# Minibinder variants against a CopG family transcriptional regulator

The target was a CopG family transcriptional regulator from Pseudomonadota.

Target sequence: MKTLIFSMALLTAASGVYAAEKSVTVYHDPNCGCCTGWVQHMRDAGYSVNAIRTADMSAIKQKLKVPAALASCHTAVVDDTGQIVEGHVPASVVDKLITKRSVTGVAAPGMPANSPGMGPMDGNLVTVDFSGQPFSRD

Starting binder sequence: SFMERYREFAKNNPPSEELFSEMKKAFEKLRAATDLSDPEKAKQFLKDYDQFIILMAEMYFEYQDLKDQR

Here is the predicted structure of the unmutated complex.
């Protein structure tokens, strides 16, 4: 005589829903005002921005391996990926950087007048990766 | 300055892979001829280098535009 026992062990696999958080940490000189505009630009685009006042920007850039020729007024890290964002890089370009995990960092060299936090973008702002290769035009 | 000459040359010549190679070679010669142990020359060279990188990236996107217009 075979007795069928119904096992009520229902294992519901909870699907992990990973909400991508758009989050950066920016290091800036406390006496430099140019970062404020960039931080607001990033927040307006939906980024969480943690701004850290840093007395020795040269030491931070060396630790994060920012090429000296590409250095700008502030240096940010994408919190989830460790990728580096140097200077007044548009939020749309940071979005692109995140999709390209082999790219270690991107720079808007100098402080271009058509970069976010410096002035209105005009479709001519270029960015480069840390090898100096063209990355975007915005 | 040499960056003014580079910008004028780029304005008068269509971008190409040969042009990119020649401009990179010319800039490397400038780097090699610059006494980077002099702090003022090193500071000026870094300014010139960031302008050169910007110019090369601008020309790259212009080249891509020309290729897309076939």

All structures and outcomes described here were predicted by computation, and none was measured in the laboratory.

## Binder helix 3 and the target's strands

The first mutant carried p.Ile53Tyr in binder helix 3, where Ile53 rested against target Val128. In silico it greatly underperformed the template, meaning the best design so far, here the starting binder. No reliable binding pose emerged, possibly because the tyrosine ring was too bulky for the space beside the target's strand.

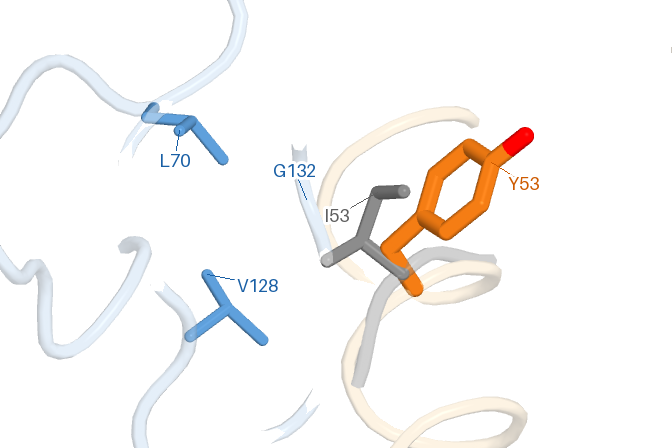
The p.Ile53Tyr mutant overlaid on the template's pose, with the old side chain gray, the new one orange, and target Leu70, Val128 and Gly132 blue. Here and below, any dashes link polar atoms that lie close in one sampled model; the discussion ignores those that don't recur across predictions.

In p.Ile53Glu/p.Ile54Phe, the same contact with target Val128 was changed along with binder Ile54, which lay against target Pro109. This mutant also fell far below the template and could not be placed with confidence. A charge against valine or a large ring against proline could each have been responsible.

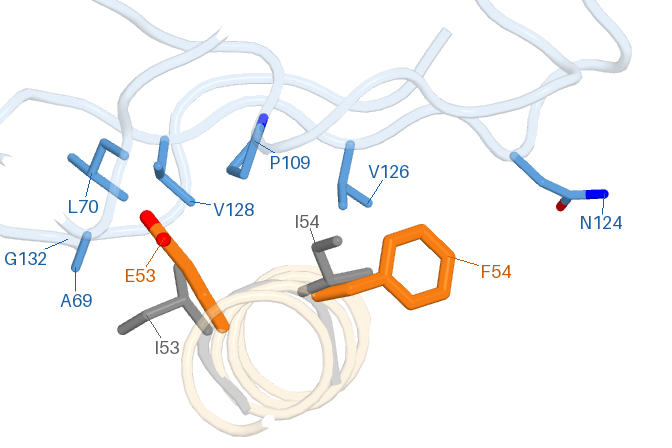
The p.Ile53Glu/p.Ile54Phe mutant overlaid on the template's pose, near target Pro109, Val126 and Val128.

The mutant p.Lys41Glu/p.Phe61Gln altered two other helix 3 residues. Lys41 had no lasting target contact, whereas Phe61 spread across target Val126, Pro134, Ser136 and Arg137. The pair underperformed by a wide margin, leaving the pose uncertain. Loss of the broad aromatic surface seemed the likelier cause, although the charge reversal was not tested separately.

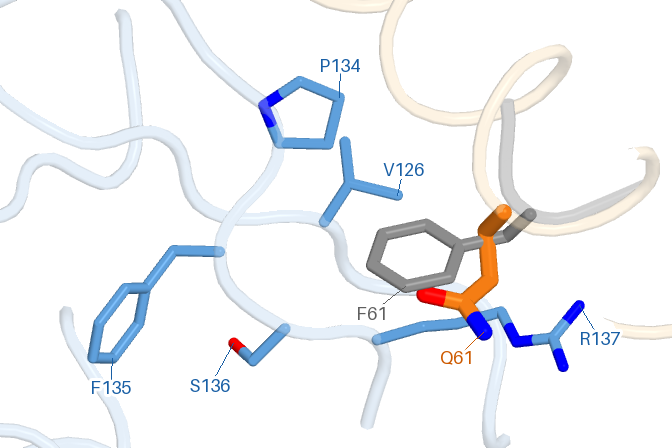
The p.Phe61Gln mutation overlaid on the template's pose, beside target Val126, Pro134, Ser136 and Arg137.

With p.Tyr60Phe/p.Phe61Ser, the binder lost that same ring as well as the hydroxyl of Tyr60, a residue touching target Pro134. The computed result was far worse than the template, and no dependable complex was modelled. Since position 60 stayed aromatic, suspicion again fell mainly on the polar replacement at 61.

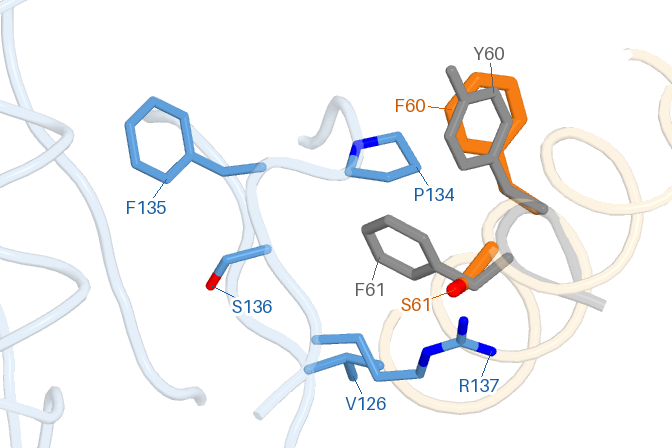
The p.Tyr60Phe/p.Phe61Ser mutant overlaid on the template's pose, with target Val126 and Pro134 through Arg137.

## The target's Ala69 and Pro109 patch, and the binder scaffold

The mutation p.Asp50Arg replaced a helix 3 aspartate that only grazed target Ala69, Pro109 and Gly110. It greatly outperformed the template in silico and was carried forward. Arg50 formed a hydrogen bond to the backbone of target Ala69 and leaned on Pro109, while binder Ile53 gained contact with target Leu70. A short carboxylate, costly to strip of water, probably suited this largely nonpolar patch poorly. Arginine offered both a hydrocarbon stem and hydrogen bond donors.

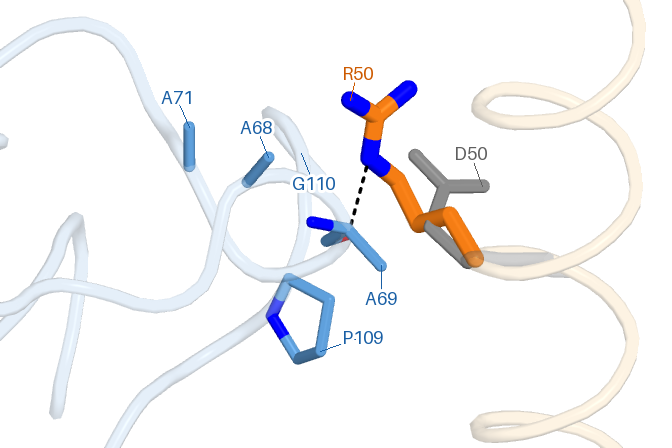
The p.Asp50Arg mutation among target Ala68, Ala69, Ala71, Pro109 and Gly110.

In binder helix 1, p.Phe9Leu changed a residue with no persistent target contact. The mutant performed about as well as the template and was not kept. Leu9 likewise stayed off the interface, and presumably one hydrophobic residue served the fold as well as the other.

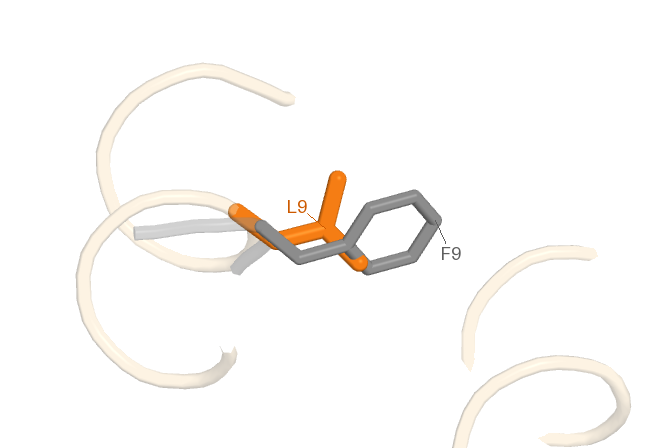
The p.Phe9Leu mutation, with no target residue near enough to be drawn.

Back in helix 3, p.Tyr49Lys exchanged an aromatic residue lying against target Ala69 for a flexible, positive one. This mutant outperformed the template and took its place. Lys49 still touched Ala69, so the contacts did not explain the gain, though they suggested that a lysine stem was enough to cover so small a partner.

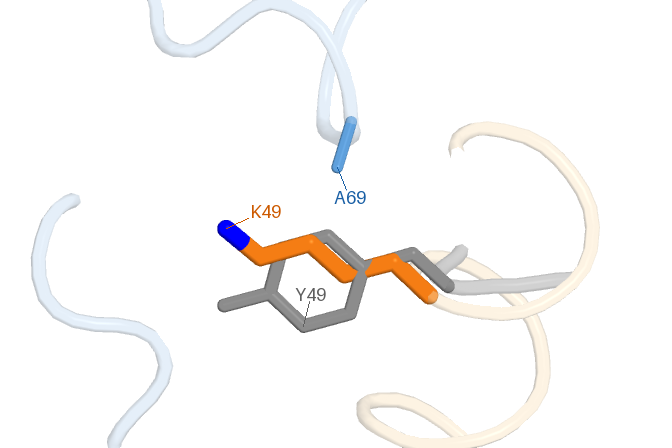
The p.Tyr49Lys mutation beside target Ala69.

Next, p.Ile54Gly removed a binder side chain that met target Pro109. The mutant underperformed in silico. Gly54 merely brushed target Pro109 and Val126, and new contacts from binder Arg50 to target Ala69 and Gly110 did not compensate. Lost nonpolar surface and glycine's tendency to destabilize helices were both plausible causes.

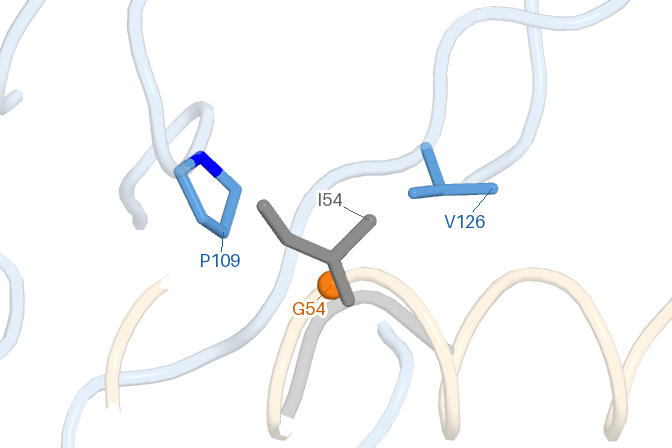
The p.Ile54Gly mutation facing target Pro109 and Val126.

The mutation p.Arg50Thr shortened the binder residue that bonded to the backbone of target Ala69 and touched Pro109. Predicted performance was essentially unchanged, and the template kept arginine. Thr50 reproduced both interactions. The earlier gain at this position therefore probably owed more to replacing aspartate with a compatible residue than to arginine's length or positive charge.

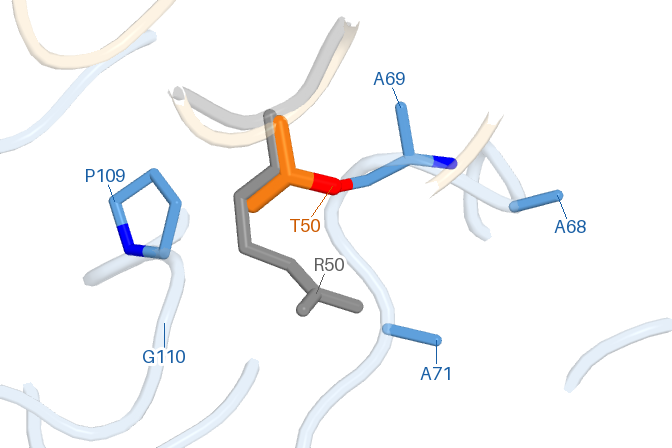
The p.Arg50Thr mutation near target Ala69, Pro109 and Gly110.

## Along the contact face of helix 3

The mutant p.Leu46Ile/p.Tyr60His altered binder Leu46, which covered target Ala68 and Ala69, and binder Tyr60, which met target Pro134. It roughly matched the template in silico and was not adopted. Ile46 held on to Ala68 but lost Ala69, while His60 still lay against Pro134. Both positions appeared to accept a broadly similar side chain, although opposing effects could have cancelled.

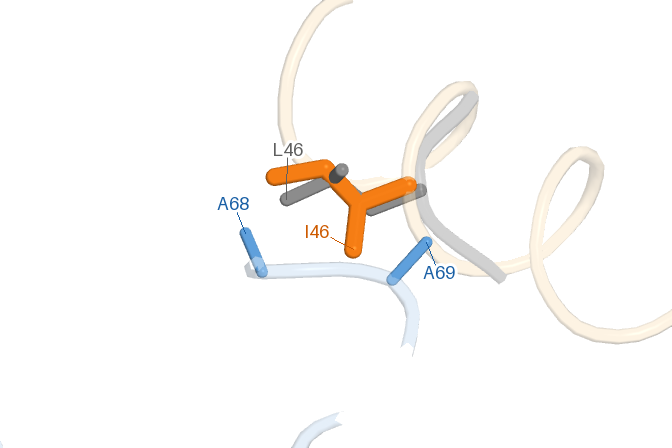
The p.Leu46Ile mutation beside target Ala68 and Ala69.

In p.Ala57Arg/p.Glu62Asp, the binder residues changed were Ala57, nestled against target Val126 and Pro134, and Glu62, which scarcely reached target Arg137. The mutant underperformed severely and yielded no trustworthy pose. A long, charged arginine probably could not fit where a methyl group had sat, though a contribution from Asp62 was not excluded.

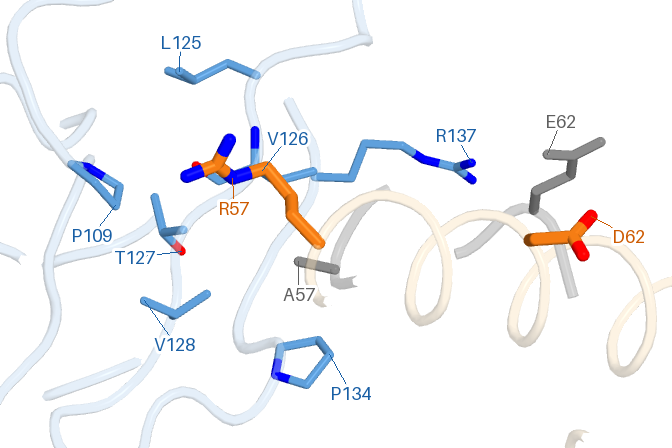
The p.Ala57Arg/p.Glu62Asp mutant overlaid on the template's pose, near target Val126, Val128, Pro134 and Arg137.

The pair p.Ile54Met/p.Glu58Arg changed binder residues that contacted target Pro109 and Val126, respectively. It underperformed the template. Met54 extended over target Pro109, Val126 and Val128, and binder Ile53 reached target Gly132, but Arg58 hardly met Val126 and binder Ala57 lost its contact with that valine. The longer side chains may have shifted how the helix sat, though neither could be blamed alone. Wider contact by one residue did not guarantee a better interface.

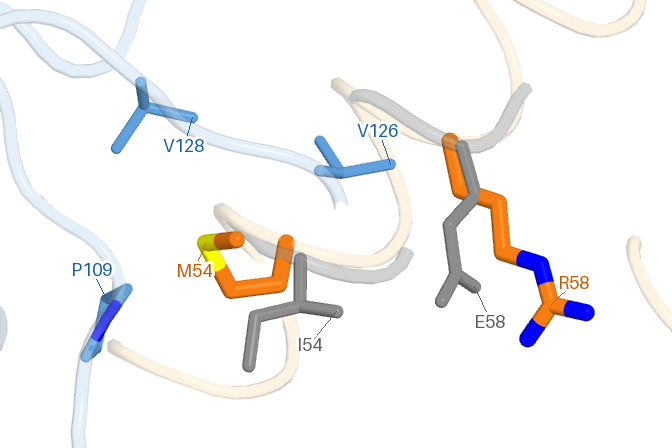
The p.Ile54Met/p.Glu58Arg mutations over target Pro109, Val126 and Val128.

With p.Arg50Phe/p.Phe61Ile, the binder gained a ring where Arg50 had engaged target Ala69 and Pro109, and lost the ring spanning target Val126, Pro134, Ser136 and Arg137. In silico the mutant fell far short of the template, with no well-defined pose. Phenylalanine lacks a side-chain hydrogen bond donor, and isoleucine, though hydrophobic, lacks a flat aromatic face. Either loss might have mattered.

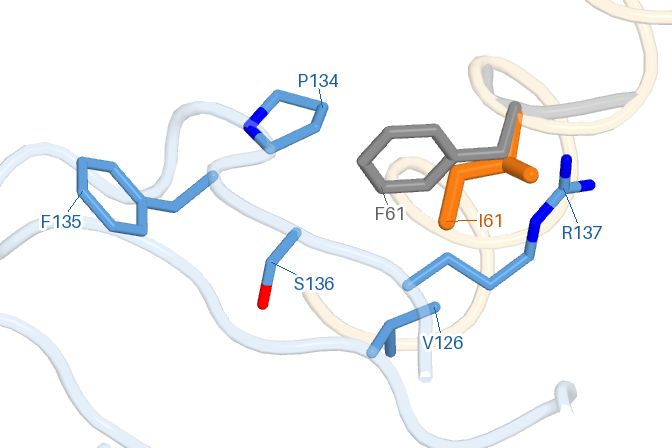
The p.Phe61Ile mutation overlaid on the template's pose, with target Val126, Pro134, Ser136 and Arg137.

## The binder's periphery and the middle of the interface

The mutant p.Tyr6Met/p.Arg70Gln changed binder Tyr6 in helix 1 and Arg70 at the binder's C-terminus, neither in steady contact with the target. It outperformed the template in silico, and both mutations were carried forward. The new residues also stayed off the target, although binder Arg50 now packed against target Ala69. An indirect effect through the fold was possible, but the contacts gave no clear explanation and singled out neither mutation.

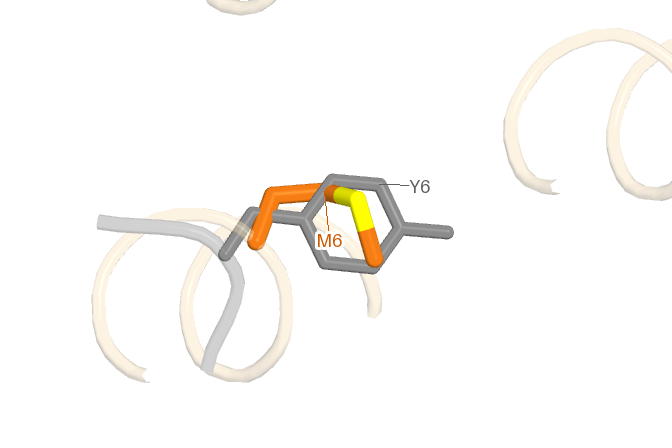
The p.Tyr6Met mutation, with no target residue close enough to appear.

In p.Arg50Val/p.Ile53Ala, two binder side chains were shortened. In the template, Arg50 lay against target Ala69 and Pro109, and Ile53 against target Leu70, Val128 and Gly132. A large drop in computed performance followed. Val50 preserved the packing at its position, whereas Ala53 lost Leu70 and only skimmed Val128 and Gly132. This pointed toward a gap at position 53, without isolating it as the cause.

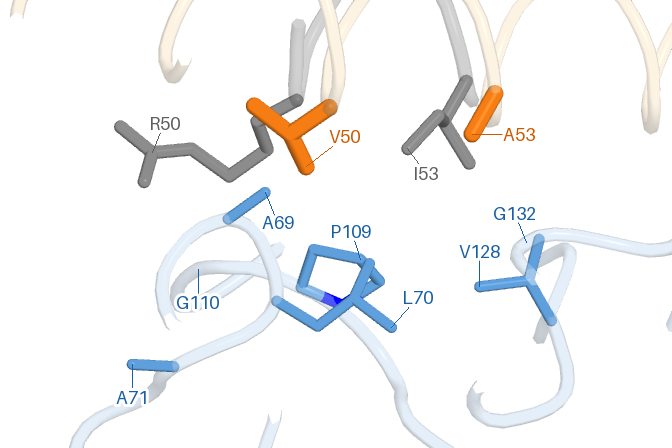
The p.Arg50Val/p.Ile53Ala mutations with target Ala69, Leu70, Pro109, Val128 and Gly132.

The mutant p.Ile54Ala/p.Tyr60Val trimmed binder residues resting on target Pro109 and Pro134, respectively. It underperformed the template heavily. Each new residue still touched its proline, so the pattern of contacts did not account for the decline. The smaller side chains may have buried less surface, and valine could not offer the aromatic face that often pairs well with proline.

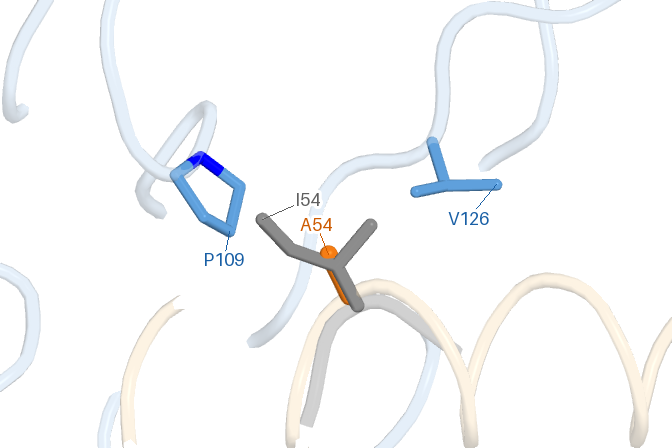
The p.Ile54Ala mutation next to target Pro109 and Val126.

## The target's Val126 and Pro134 surface

On its own, p.Ala57Gln placed a longer, polar side chain where binder Ala57 met target Val126 and Pro134. The mutant was far inferior to the template in silico, and its placement on the target was unresolved. Because glutamine is neutral, the result suggested that excess size or buried polarity could disrupt this site even without a charge.

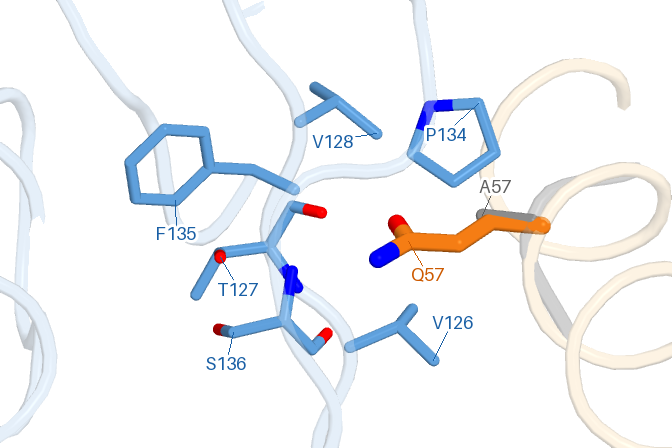
The p.Ala57Gln mutant overlaid on the template's pose, near target Val126, Val128 and Pro134.

The mutation p.Phe61Trp enlarged the binder ring covering target Val126, Pro134, Ser136 and Arg137. It came out about level with the template, which was retained. Trp61 touched Ser136 and Arg137 and formed a hydrogen bond to the Ser136 backbone, but gave up Val126 and Pro134. Binder Arg50 also lost its packing against target Ala69. The new bond may have offset those losses, and the result fitted a preference for an aromatic residue at 61.

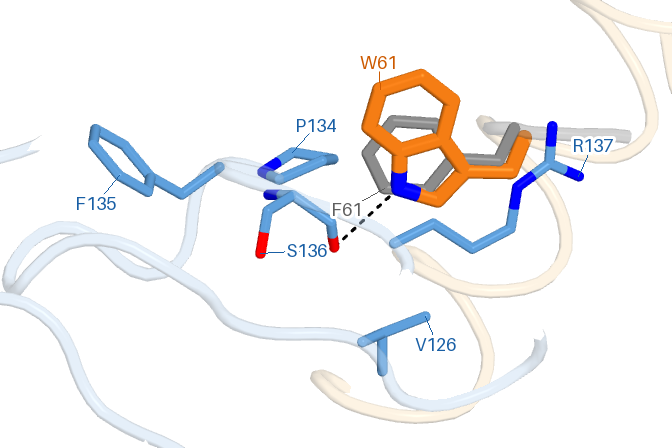
The p.Phe61Trp mutation beside target Val126 and Pro134 through Arg137.

With p.Ala57Val, the binder's methyl group against target Val126 and Pro134 became a branched, still nonpolar side chain. The mutant underperformed in silico, though less drastically than the glutamine mutant. Val57 kept those contacts and added target Val128, while binder Arg50 ceased to pack against target Ala69. Even modest extra bulk may have hindered the helix's close approach, and valine also favors helices less than alanine does.

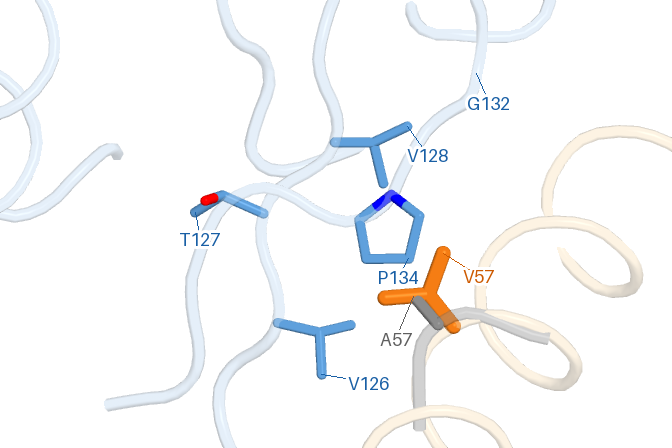
The p.Ala57Val mutation among target Val126, Val128, Gly132 and Pro134.

## The whole interface

The best design overall carried p.Tyr6Met/p.Tyr49Lys/p.Asp50Arg/p.Arg70Gln. It greatly outperformed the starting binder in silico, and its interface was predicted with confidence.

Final binder sequence: SFMERMREFAKNNPPSEELFSEMKKAFEKLRAATDLSDPEKAKQFLKDKRQFIILMAEMYFEYQDLKDQQ

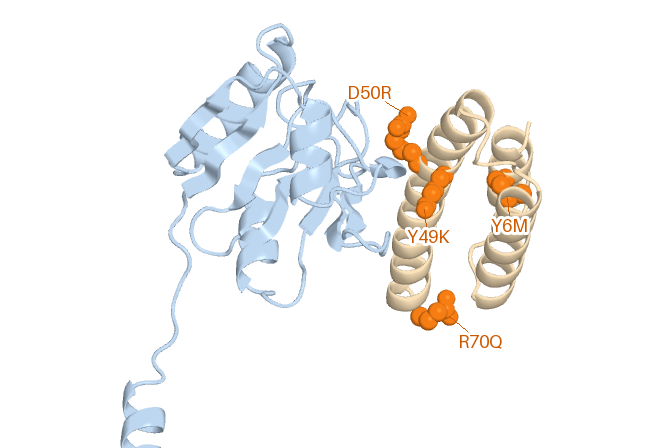
The whole final complex, with the target pale blue, the binder pale orange and side chains differing from the start shown as orange spheres.

The predictions favored a binder that laid helix 3 across a mostly nonpolar target surface. In the middle, they favored sizeable aliphatic residues, with binder Ile53 against target Leu70, Val128 and Gly132, and binder Ile54 against target Pro109. Binder position 57 did best with a small alanine facing target Val126 and Pro134, and position 61 with phenylalanine or tryptophan reaching target Ser136 and Arg137.

At binder position 50, arginine or threonine suited target Ala69 and Pro109, although the backbone hydrogen bond seen earlier was not evident in the final model. Nearby, binder Leu46 covered target Ala68 and Ala69, and lysine was preferred to tyrosine at binder position 49. Farther along, tyrosine or histidine at binder position 60 met target Pro134. Binder Glu58 touched target Val126, and binder Asp65 formed a salt bridge with target Arg137, but their individual contributions were not tested.

The predictions disfavored aspartate at binder position 50, tyrosine at 53, glycine at 54 and every enlargement tried at 57. Less directly, the combined mutants argued against shrinking or charging position 53, trimming 54 and 60 together, lengthening 54 and 58 together, and removing the aromatic ring at 61.